The surface this nanobody covers combines a helix, a β-strand and neighboring loops of an Lrp/AsnC family transcriptional regulator from a Nitrososphaeria archaeon. All structures and binding effects described here are estimates from modeling, and none has been tested by experiment.

Target sequence: MTVYAYILLRCRMGKLKDVISEVQKIENVKAAYPVTGRFDAVIEVEAEDIKKLSSLVIERIQVIEGVERTETLLSLG

Starting nanobody: DVQLVESGGGLVQPGGSLRLSCAASGDIFHIYLTGWYRQAPGKQRELVATIDSYGGTKYADSVKGRFTISRDNAKNTVYLQMNSLRPEDTAVYYCNAQEYEGEIMLFGYWGQGTLVTVSS

Here is the predicted structure of the unmutated complex.
């Protein structure tokens, strides 16, 4: 069952454009929005299941140079 | 918020040793998977070692037998003992913590990094 989530990113100063560019290369990423506030970007993602969602964040998103913090908001519907 | 601070990096000759420390601002060991990653210039950040809440460890093949991860719950600190260092180990080393709820990784945190230079 496909799961949808919003990944909140906090980025190092000066890295937001590069991080946005890198996340948009990821097949599971539906959209990437720079935002104001406590986070620097909101990333819309989909995955086959919750386990694959966590793997996507850990292996593809969290490791991008400039990402300091991630928070996962699982969509409930 | 959890904050992670790495220390212990420096310049060392090949074959030498260093011990890295990652001090946390909160108790991270009973609910977090913690570990060390490294990033060499021009390369992607790669996993080095992890330690889970039960003390289970995992190592990258490139460091097995040379590096040891451990933790001290009383000091809220995770250590990476690095022996038999090689020039290829030169990188910025980052401490990472990941909080799970079931299979969902809810939060991911990085430290600011500590530079290790192994000069031949």
């Amino acid at each position: 069952m496909t799961v949808y989530a919003y990944i909140l990113l906090r980025c190092r100063m000066g890295k937001l454009k590069d991080v946005i560019s890198e996340v948009q290369k990821i097949e599971n990423v539906k959209a990437a929005y720079p935002v104001t506030g406590r986070f620097d970007a909101v990333i819309e993602v989909e995955a086959e299941d919750i386990k694959k969602l966590s793997s996507l964040v850990i292996e593809r998103i969290q490791v991008i140079e400039g990402v300091e913090r991630t928070e996962t908001l699982l969509s409930l519907g | 918020d959890v904050q992670l601070v790495e220390s212990g990096g420096g310049l060392v000759q090949p074959g030498g040793s260093l011990r890295l420390s990652c001090a946390a601002s909160g108790d991270i060991f009973h609910i977090y998977l913690t570990g060390w990653y490294r990033q060499a210039p021009g390369k992607q950040r790669e996993l080095v070692a992890t330690i889970d809440s039960y003390g289970g460890t995992k190592y990258a093949d490139s460091v097995k037998g040379r590096f040891t991860i451990s933790r001290d719950n009383a000091k809220n600190t995770v250590y990476l003992q690095m022996n038999s260092l090689r020039p290829e180990d030169t990188a910025v080393y980052y401490c990472n913590a990941q909080e799970y709820e079931g299979e969902i990784m809810l939060f991911g945190y990085w430290g600011q990094g500590t530079l290790v230079t192994v000069s031949s």

Numbering is sequential along each chain rather than following an antibody scheme. Replacements are always in the nanobody, and lie in its CDR3 loop unless stated otherwise. Each design is built on and compared with the baseline, the best sequence so far.

Should I104P+L106G+F107H+Y109D be considered a gain-of-binding variant? I104, F107 and Y109 rest against target I50, E71 and R69, respectively, while L106 pairs its backbone with target T72. No, it is predicted to lose much binding, and no reliable complex emerges. Proline and glycine may destabilize the strand-like shape that this stretch needs for pairing.

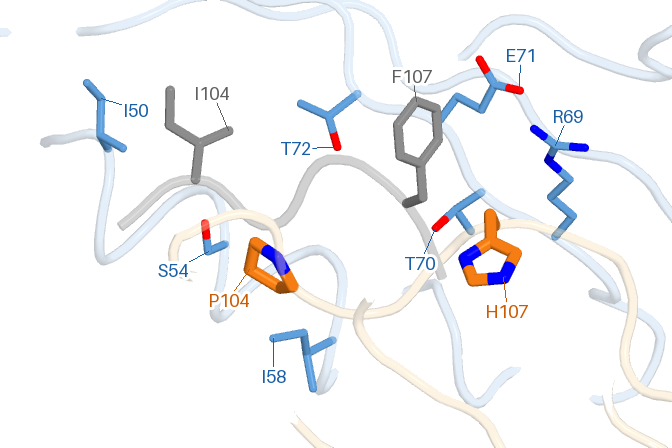
I104P and F107H laid onto the earlier pose near target I50 and E71, with old side chains gray, new ones orange and target residues blue. Each close-up shows one of several predicted models, with close polar atoms joined by dashes; the description keeps to bonds found in a majority of the models.

What happens to binding if we go with L106I+G108R+Y109F? L106 and G108 form backbone hydrogen bonds with target T72 and T70, and Y109 leans on target R69. Predicted binding gets much weaker, with no dependable pose. Arginine is the most drastic replacement and may crowd the spot where glycine approaches the target strand.

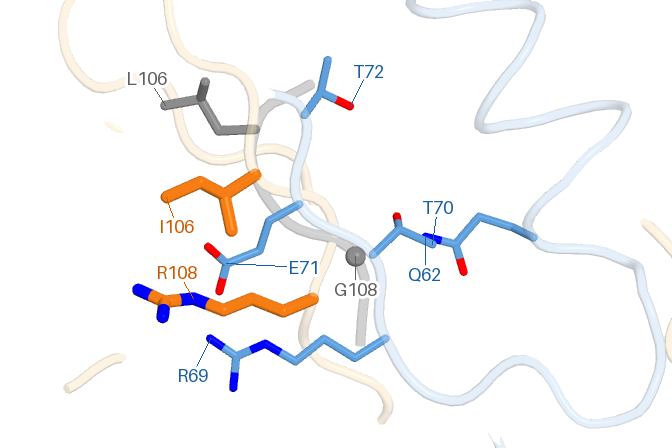
G108R and L106I beside target T70 and T72.

Is binding to the target enhanced by Q98N+F107R? Q98 touches I58 on the target helix, and F107 lies against target E71. Yes, predicted binding is greatly enhanced, and this design becomes the baseline. R107 keeps the packing and adds a salt bridge to E71, N98 hydrogen-bonds to target Q62, and nanobody framework residue Q39 now touches target E65. A positive side chain plausibly suits the glutamate better than an aromatic ring does, though either replacement could drive the gain.

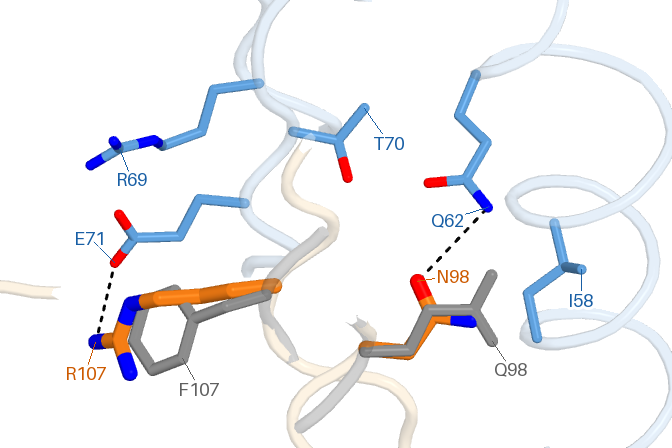
F107R and Q98N with target E71, I58 and Q62.

What outcome would you predict for complex formation with G56S+E103D+I104L? G56, in CDR2, has no lasting target contact. E103 rests on target K51 and hydrogen-bonds through its backbone to target S54, while I104 meets target I50. Complex formation is predicted to be favored, so all three replacements carry forward. D103 and L104 keep the same partners, and S56 stays out of contact. The contacts do not explain the improvement.

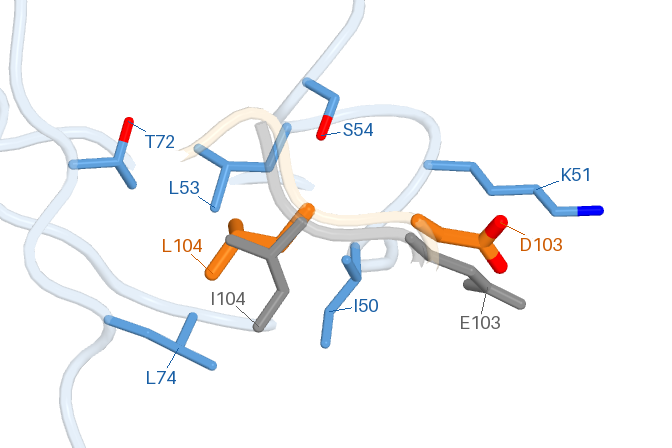
I104L and E103D next to target I50, K51 and S54.

Does Y100R+L104E count as a gain-of-binding variant? Y100 and L104 cover target I58 and I50, respectively. No, a large loss of binding is predicted, and the model finds no convincing placement. Both replacements put charges against hydrocarbon side chains, which probably cannot compensate for the water that a charged group sheds on burial.

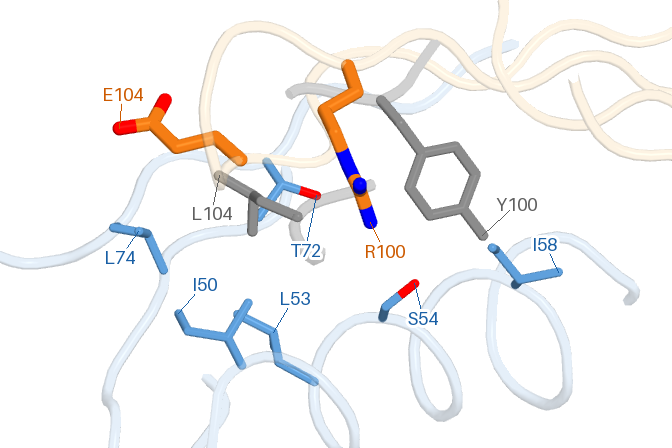
L104E and Y100R by target I50 and I58.

How does binding respond to N98R+L104I+M105P+R107G? N98 bonds to target Q62, L104 touches target I50, and R107 pairs with target E71 while sitting near the like-charged target R69. M105 nestles against target S54, V57 and I58, with backbone hydrogen bonds to S54 and target T72. Binding is expected to get far weaker, and the pose is unresolved. Proline lacks a backbone amide hydrogen and glycine cannot form a salt bridge, so several anchors may fail together.

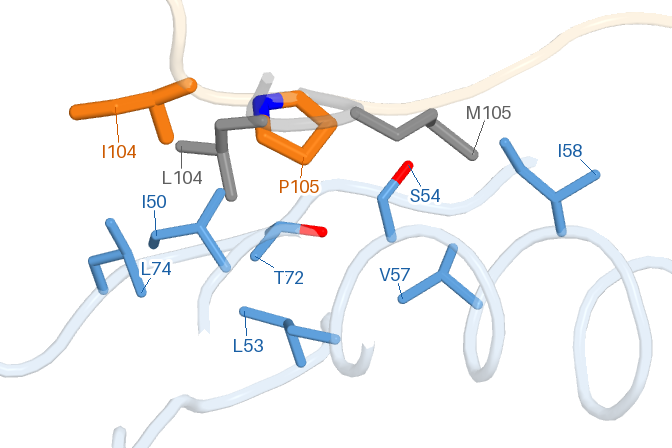
M105P and L104I near target I50, S54, V57 and I58.

Does D103G+G108Q enhance binding? D103 contacts target K51 and S54, and G108 is hydrogen-bonded to target T70. No, predicted binding is sharply diminished, without a trustworthy pose. Glycine at 103 may loosen the loop, while glutamine at 108 adds bulk where the backbones meet.

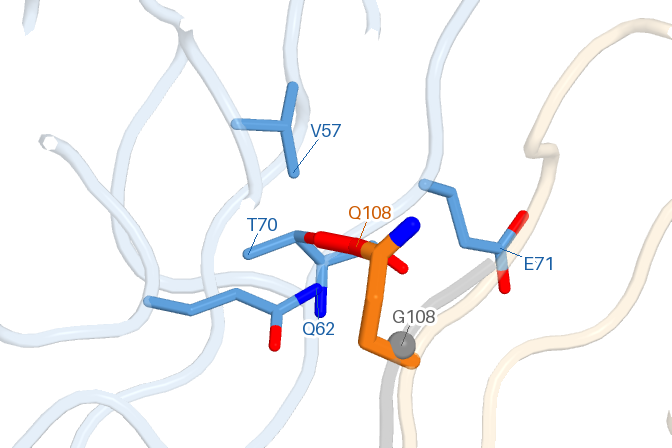
G108Q alongside target Q62 and T70.

What would N96H+N98D+R107S do to complex formation? N96 and N98 both hydrogen-bond to target Q62, and R107 forms the salt bridge with target E71. Complex formation is predicted to be strongly disfavored. H96 still bonds to Q62 and also packs against it, but D98 only grazes Q62, and S107 scarcely reaches target T70 and E71. Losing the interactions at 98 and 107 probably outweighs anything the histidine offers.

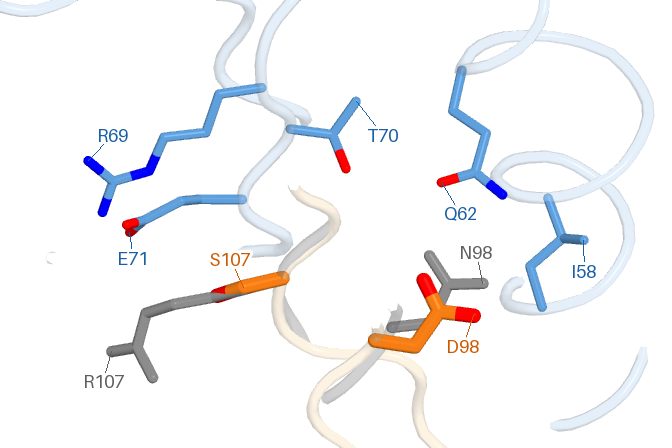
R107S and N98D with target E71 and Q62.

Should N98Q+M105L+R107V be considered a gain-of-binding variant? N98 bonds to target Q62, M105 sits against target S54, V57 and I58, and R107 pairs with target E71. No, it is predicted to lose binding by a wide margin. Q98 keeps the Q62 bond and touches I58, L105 preserves the methionine's contacts, and L104 reaches target L74. V107 packs against target R69 and E71 but offers no charge, making the missing salt bridge a likely cost. Nanobody Y37 and N96 also lose their grip on target V63 and Q62, respectively.

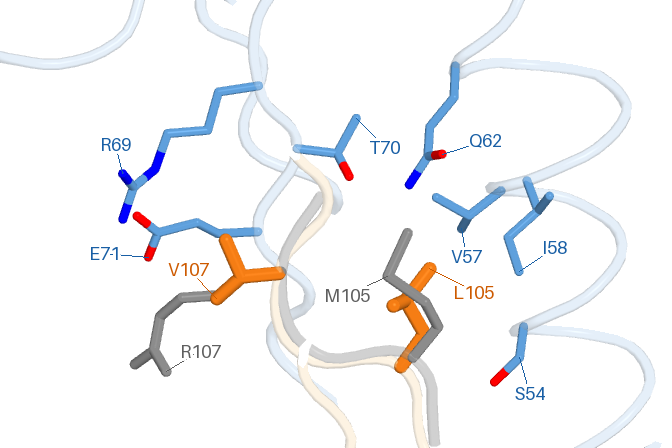
M105L and R107V among target S54, V57, I58 and E71.

What happens to binding if we go with D103G+G108P? D103 meets target K51 and S54, while G108 pairs its backbone with target T70. Modeled binding gets much weaker, and no credible complex forms. Proline cannot donate a backbone hydrogen bond, so it probably disrupts the pairing, although the loss of aspartate may matter too.

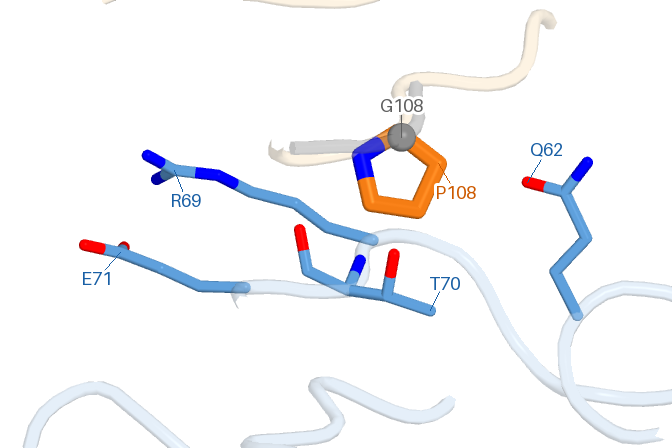
G108P laid onto the earlier pose beside target T70.

Is binding enhanced by N98D+Y100I+D103S+R107N? The outgoing residues contact target Q62, I58, K51 with S54, and E71, in that order. No, predicted binding is greatly diminished, and the nanobody has no well-defined position. Asparagine cannot reproduce the salt bridge at 107, a plausible contributor among these simultaneous changes.

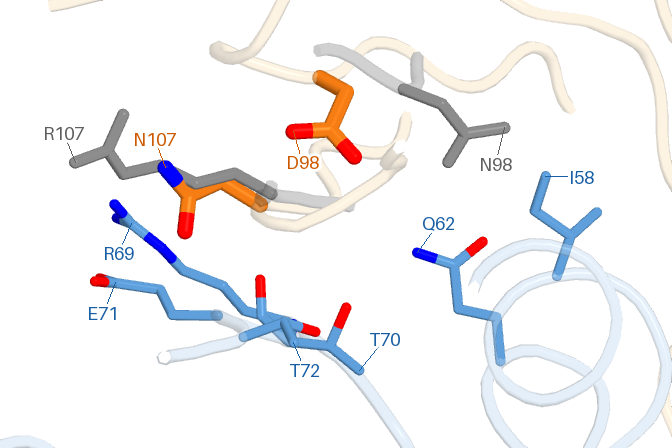
R107N and N98D near target E71 and Q62.

How would you expect Y100E+L104I+L106Y+Y109R to affect complex formation? Y100, L104 and Y109 lie against target I58, I50 and R69, and L106 pairs its backbone with target T72. Complex formation is predicted to be heavily disfavored. The pose shifts: E100 has no stable partner, I104 merely brushes target T72 and L73, and Y106 packs on T72 without the backbone pairing. N98 reaches I58, but D103 leaves the target helix and nanobody Q39 leaves target E65. R109 sits against R69, so charge repulsion may compound the lost hydrophobic packing.

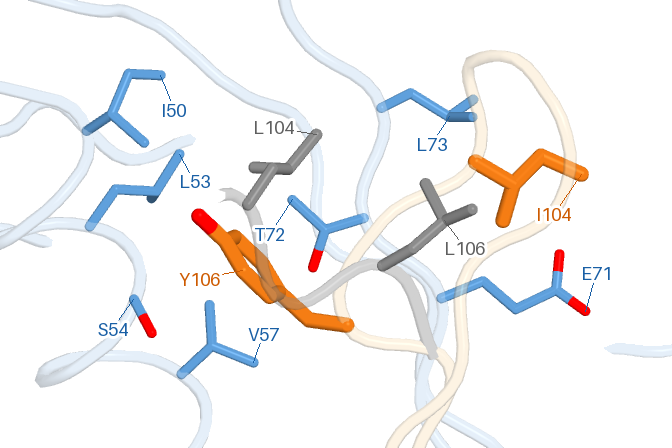
L106Y and L104I around target I50, T72 and L73.

Would D103W+L104Q+M105T+G108T be a gain-of-binding variant? D103, L104 and M105 line the target helix, touching K51, I50 and the S54, V57 and I58 patch, while G108 bonds to target T70. No, the predicted loss is large, and the model cannot settle on a pose. More polar side chains at 104 and 105 probably match the helix's greasy face poorly.

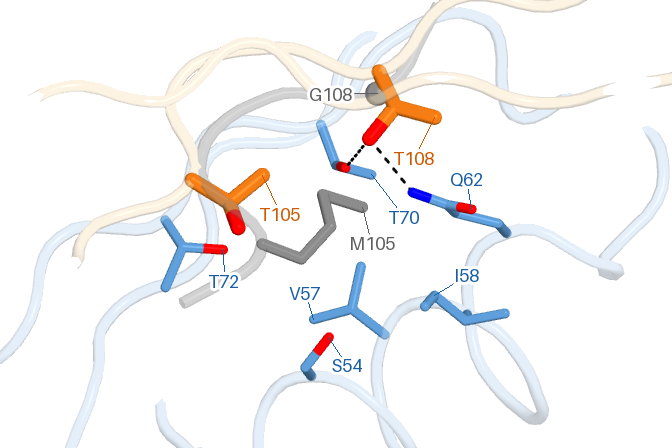
M105T and G108T with target V57, I58 and T70.

What becomes of binding with L104F+G108V+Y109N? L104 touches target I50, G108 hydrogen-bonds to target T70, and Y109 rests on target R69. Predicted binding gets far weaker. F104 spreads across target I50, T72 and L74, and N109 hydrogen-bonds to R69. V108 retains the backbone pairing but presses on target Q62, which loses its bond to nanobody N98. A side chain at 108 may therefore intrude on a neighboring interaction, though its effect is not isolated.

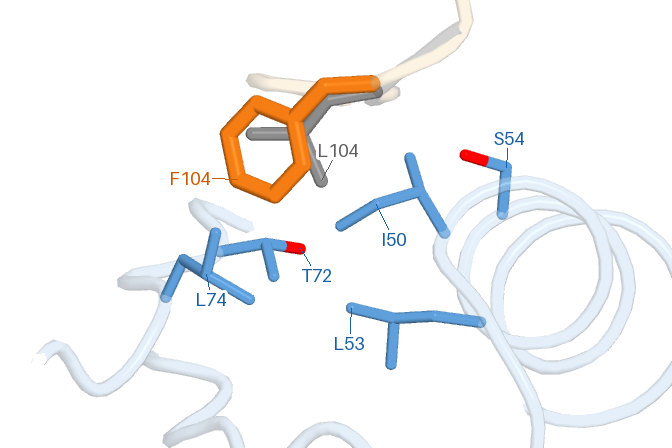
L104F against target I50, T72 and L74.

Is binding to the target enhanced by L104Y+L106Q+Y109E? L104 meets target I50, L106 pairs with the backbone of target T72, and Y109 covers target R69. No, modeled binding is greatly diminished. Yet Y104 packs against target I50, T72 and L74 and bonds to the T72 backbone, Q106 keeps the pairing, E109 forms a salt bridge with R69, and N98 reaches target I58. These attractive-looking contacts leave the decline unexplained.

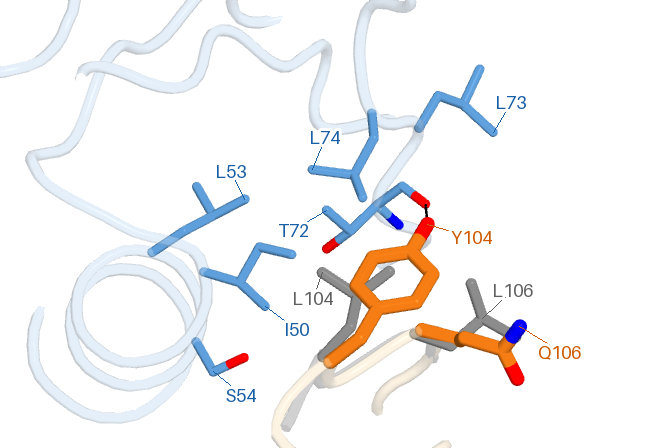
L104Y and L106Q near target I50, T72 and L74.

What outcome would you predict for complex formation with H30G+L33T+Y100F+M105L? H30 and L33, in CDR1, make no persistent target contact. Y100 touches target I58, and M105 lies against target S54, V57 and I58. Complex formation is predicted to be favored, and this design becomes the baseline. G30 and T33 remain out of contact, F100 and L105 keep their predecessors' interactions, and L104 gains target L74, while nanobody Q39 and N96 release target E65 and Q62. Hydrophobic packing may fit better, but no single replacement can take the credit. The result also suggests that M105L was not the main problem in N98Q+M105L+R107V.

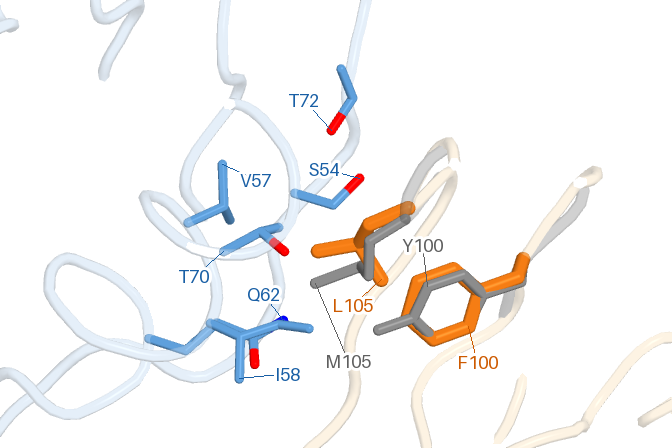
M105L and Y100F beside target S54, V57 and I58.

Should N98M+L105S+L106K be considered a gain-of-binding variant? N98 bonds to target Q62, L105 packs against target S54, V57 and I58, and the backbones of L105 and L106 both bond to target T72. No, it is predicted to lose a great deal of binding. M98 touches Q62 without a hydrogen bond. S105 adds a bond to S54 but gives up V57 and T72, and although K106 keeps its pairing, L104 slips off target L74. Serine is probably too small and polar for this patch.

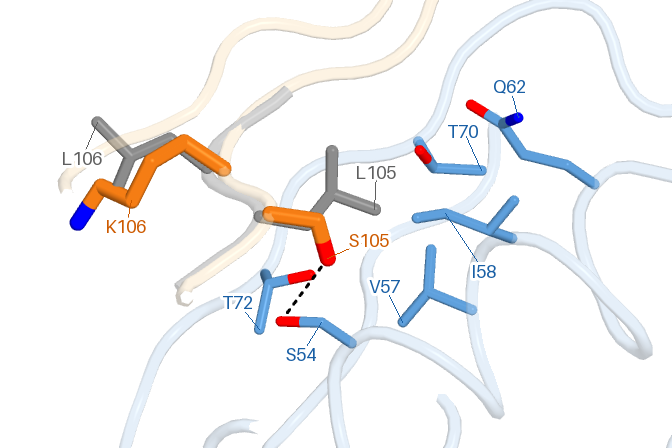
L105S and L106K with target S54, V57, I58 and T72.

What happens to binding if we go with N98L+G108P? N98 hydrogen-bonds to target Q62, and G108 to target T70. Binding is expected to get much weaker. L98 turns to target I58, and P108 touches T70 without bonding to it. The pose shifts, separating L104 from target L74 and Y109 from target R69, and breaking the hydrogen bond from framework W110 to the Q62 backbone. Disrupted strand pairing plausibly unsettles the surrounding contacts.

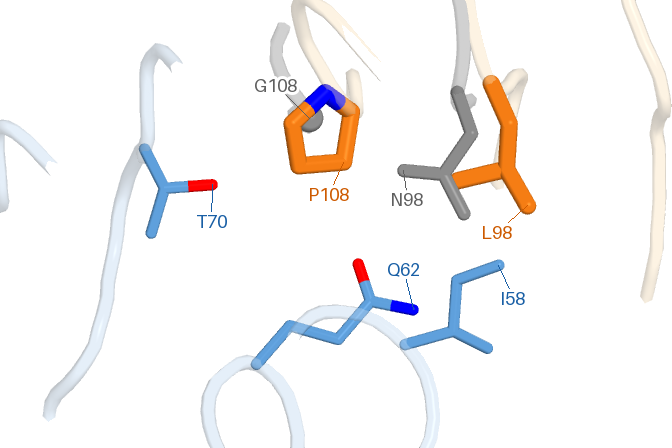
G108P and N98L near target T70, Q62 and I58.

Does N98S+L104P+L105T+L106P enhance binding? N98 bonds to target Q62, L104 covers target I50 and L74, L105 meets target S54, V57 and I58, and L106 pairs with target T72. No, predicted binding is severely diminished, with no reliable pose. The prolines probably distort the pairing segment, and the hydrophobic leucine side chains are lost as well.

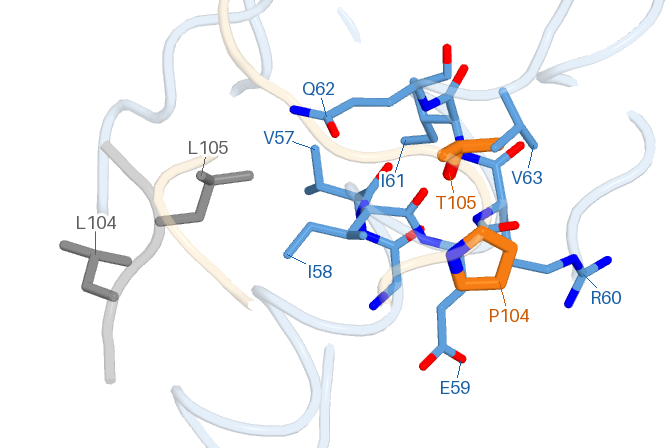
L105T and L104P laid onto the earlier pose, with target V57, I58 and Q62.

The best design overall carries H30G+L33T+G56S+Q98N+Y100F+E103D+I104L+M105L+F107R. It is predicted to bind far better than the starting nanobody, and its interface is modeled with confidence.

Final nanobody: DVQLVESGGGLVQPGGSLRLSCAASGDIFGIYTTGWYRQAPGKQRELVATIDSYGSTKYADSVKGRFTISRDNAKNTVYLQMNSLRPEDTAVYYCNANEFEGDLLLRGYWGQGTLVTVSS

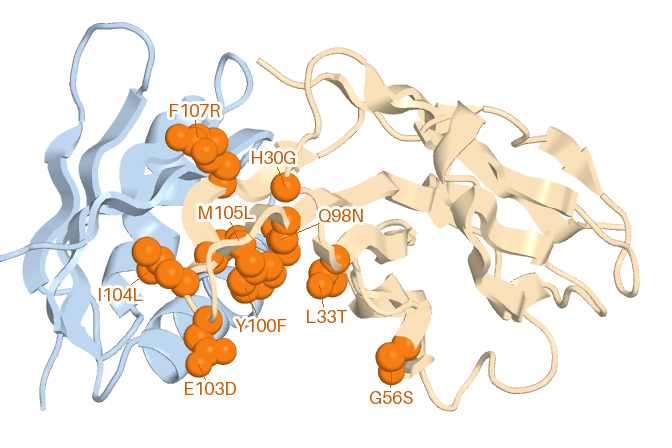
The whole final complex, with the target pale blue, the nanobody pale orange and side chains that differ from the start as orange spheres.

For this target, the predictions favor a CDR3 that runs along the exposed strand, with the backbones of nanobody L106, G108 and W110 pairing with target T72, T70 and E68. Beside that strand they favor hydrophobic side chains: phenylalanine at 100 against target I58, leucine at 104 against target I50 and L74, and leucine at 105 against target V57 and I58. The preferred polar partners are arginine at 107 for target E71, asparagine at 98 for target Q62, and aspartate at 103 beside target K51 and S54. Nanobody Y109 and D1 engage target R69 by packing and a salt bridge, respectively.

The predictions argue against proline in the pairing segment, any of the tested substitutes for G108 or Y109, charged or small polar residues on the hydrophobic patch, and giving up R107. Large aromatics at 104 add contacts but appear only in poorer designs. Because every design changes several residues, these preferences are inferences from combinations.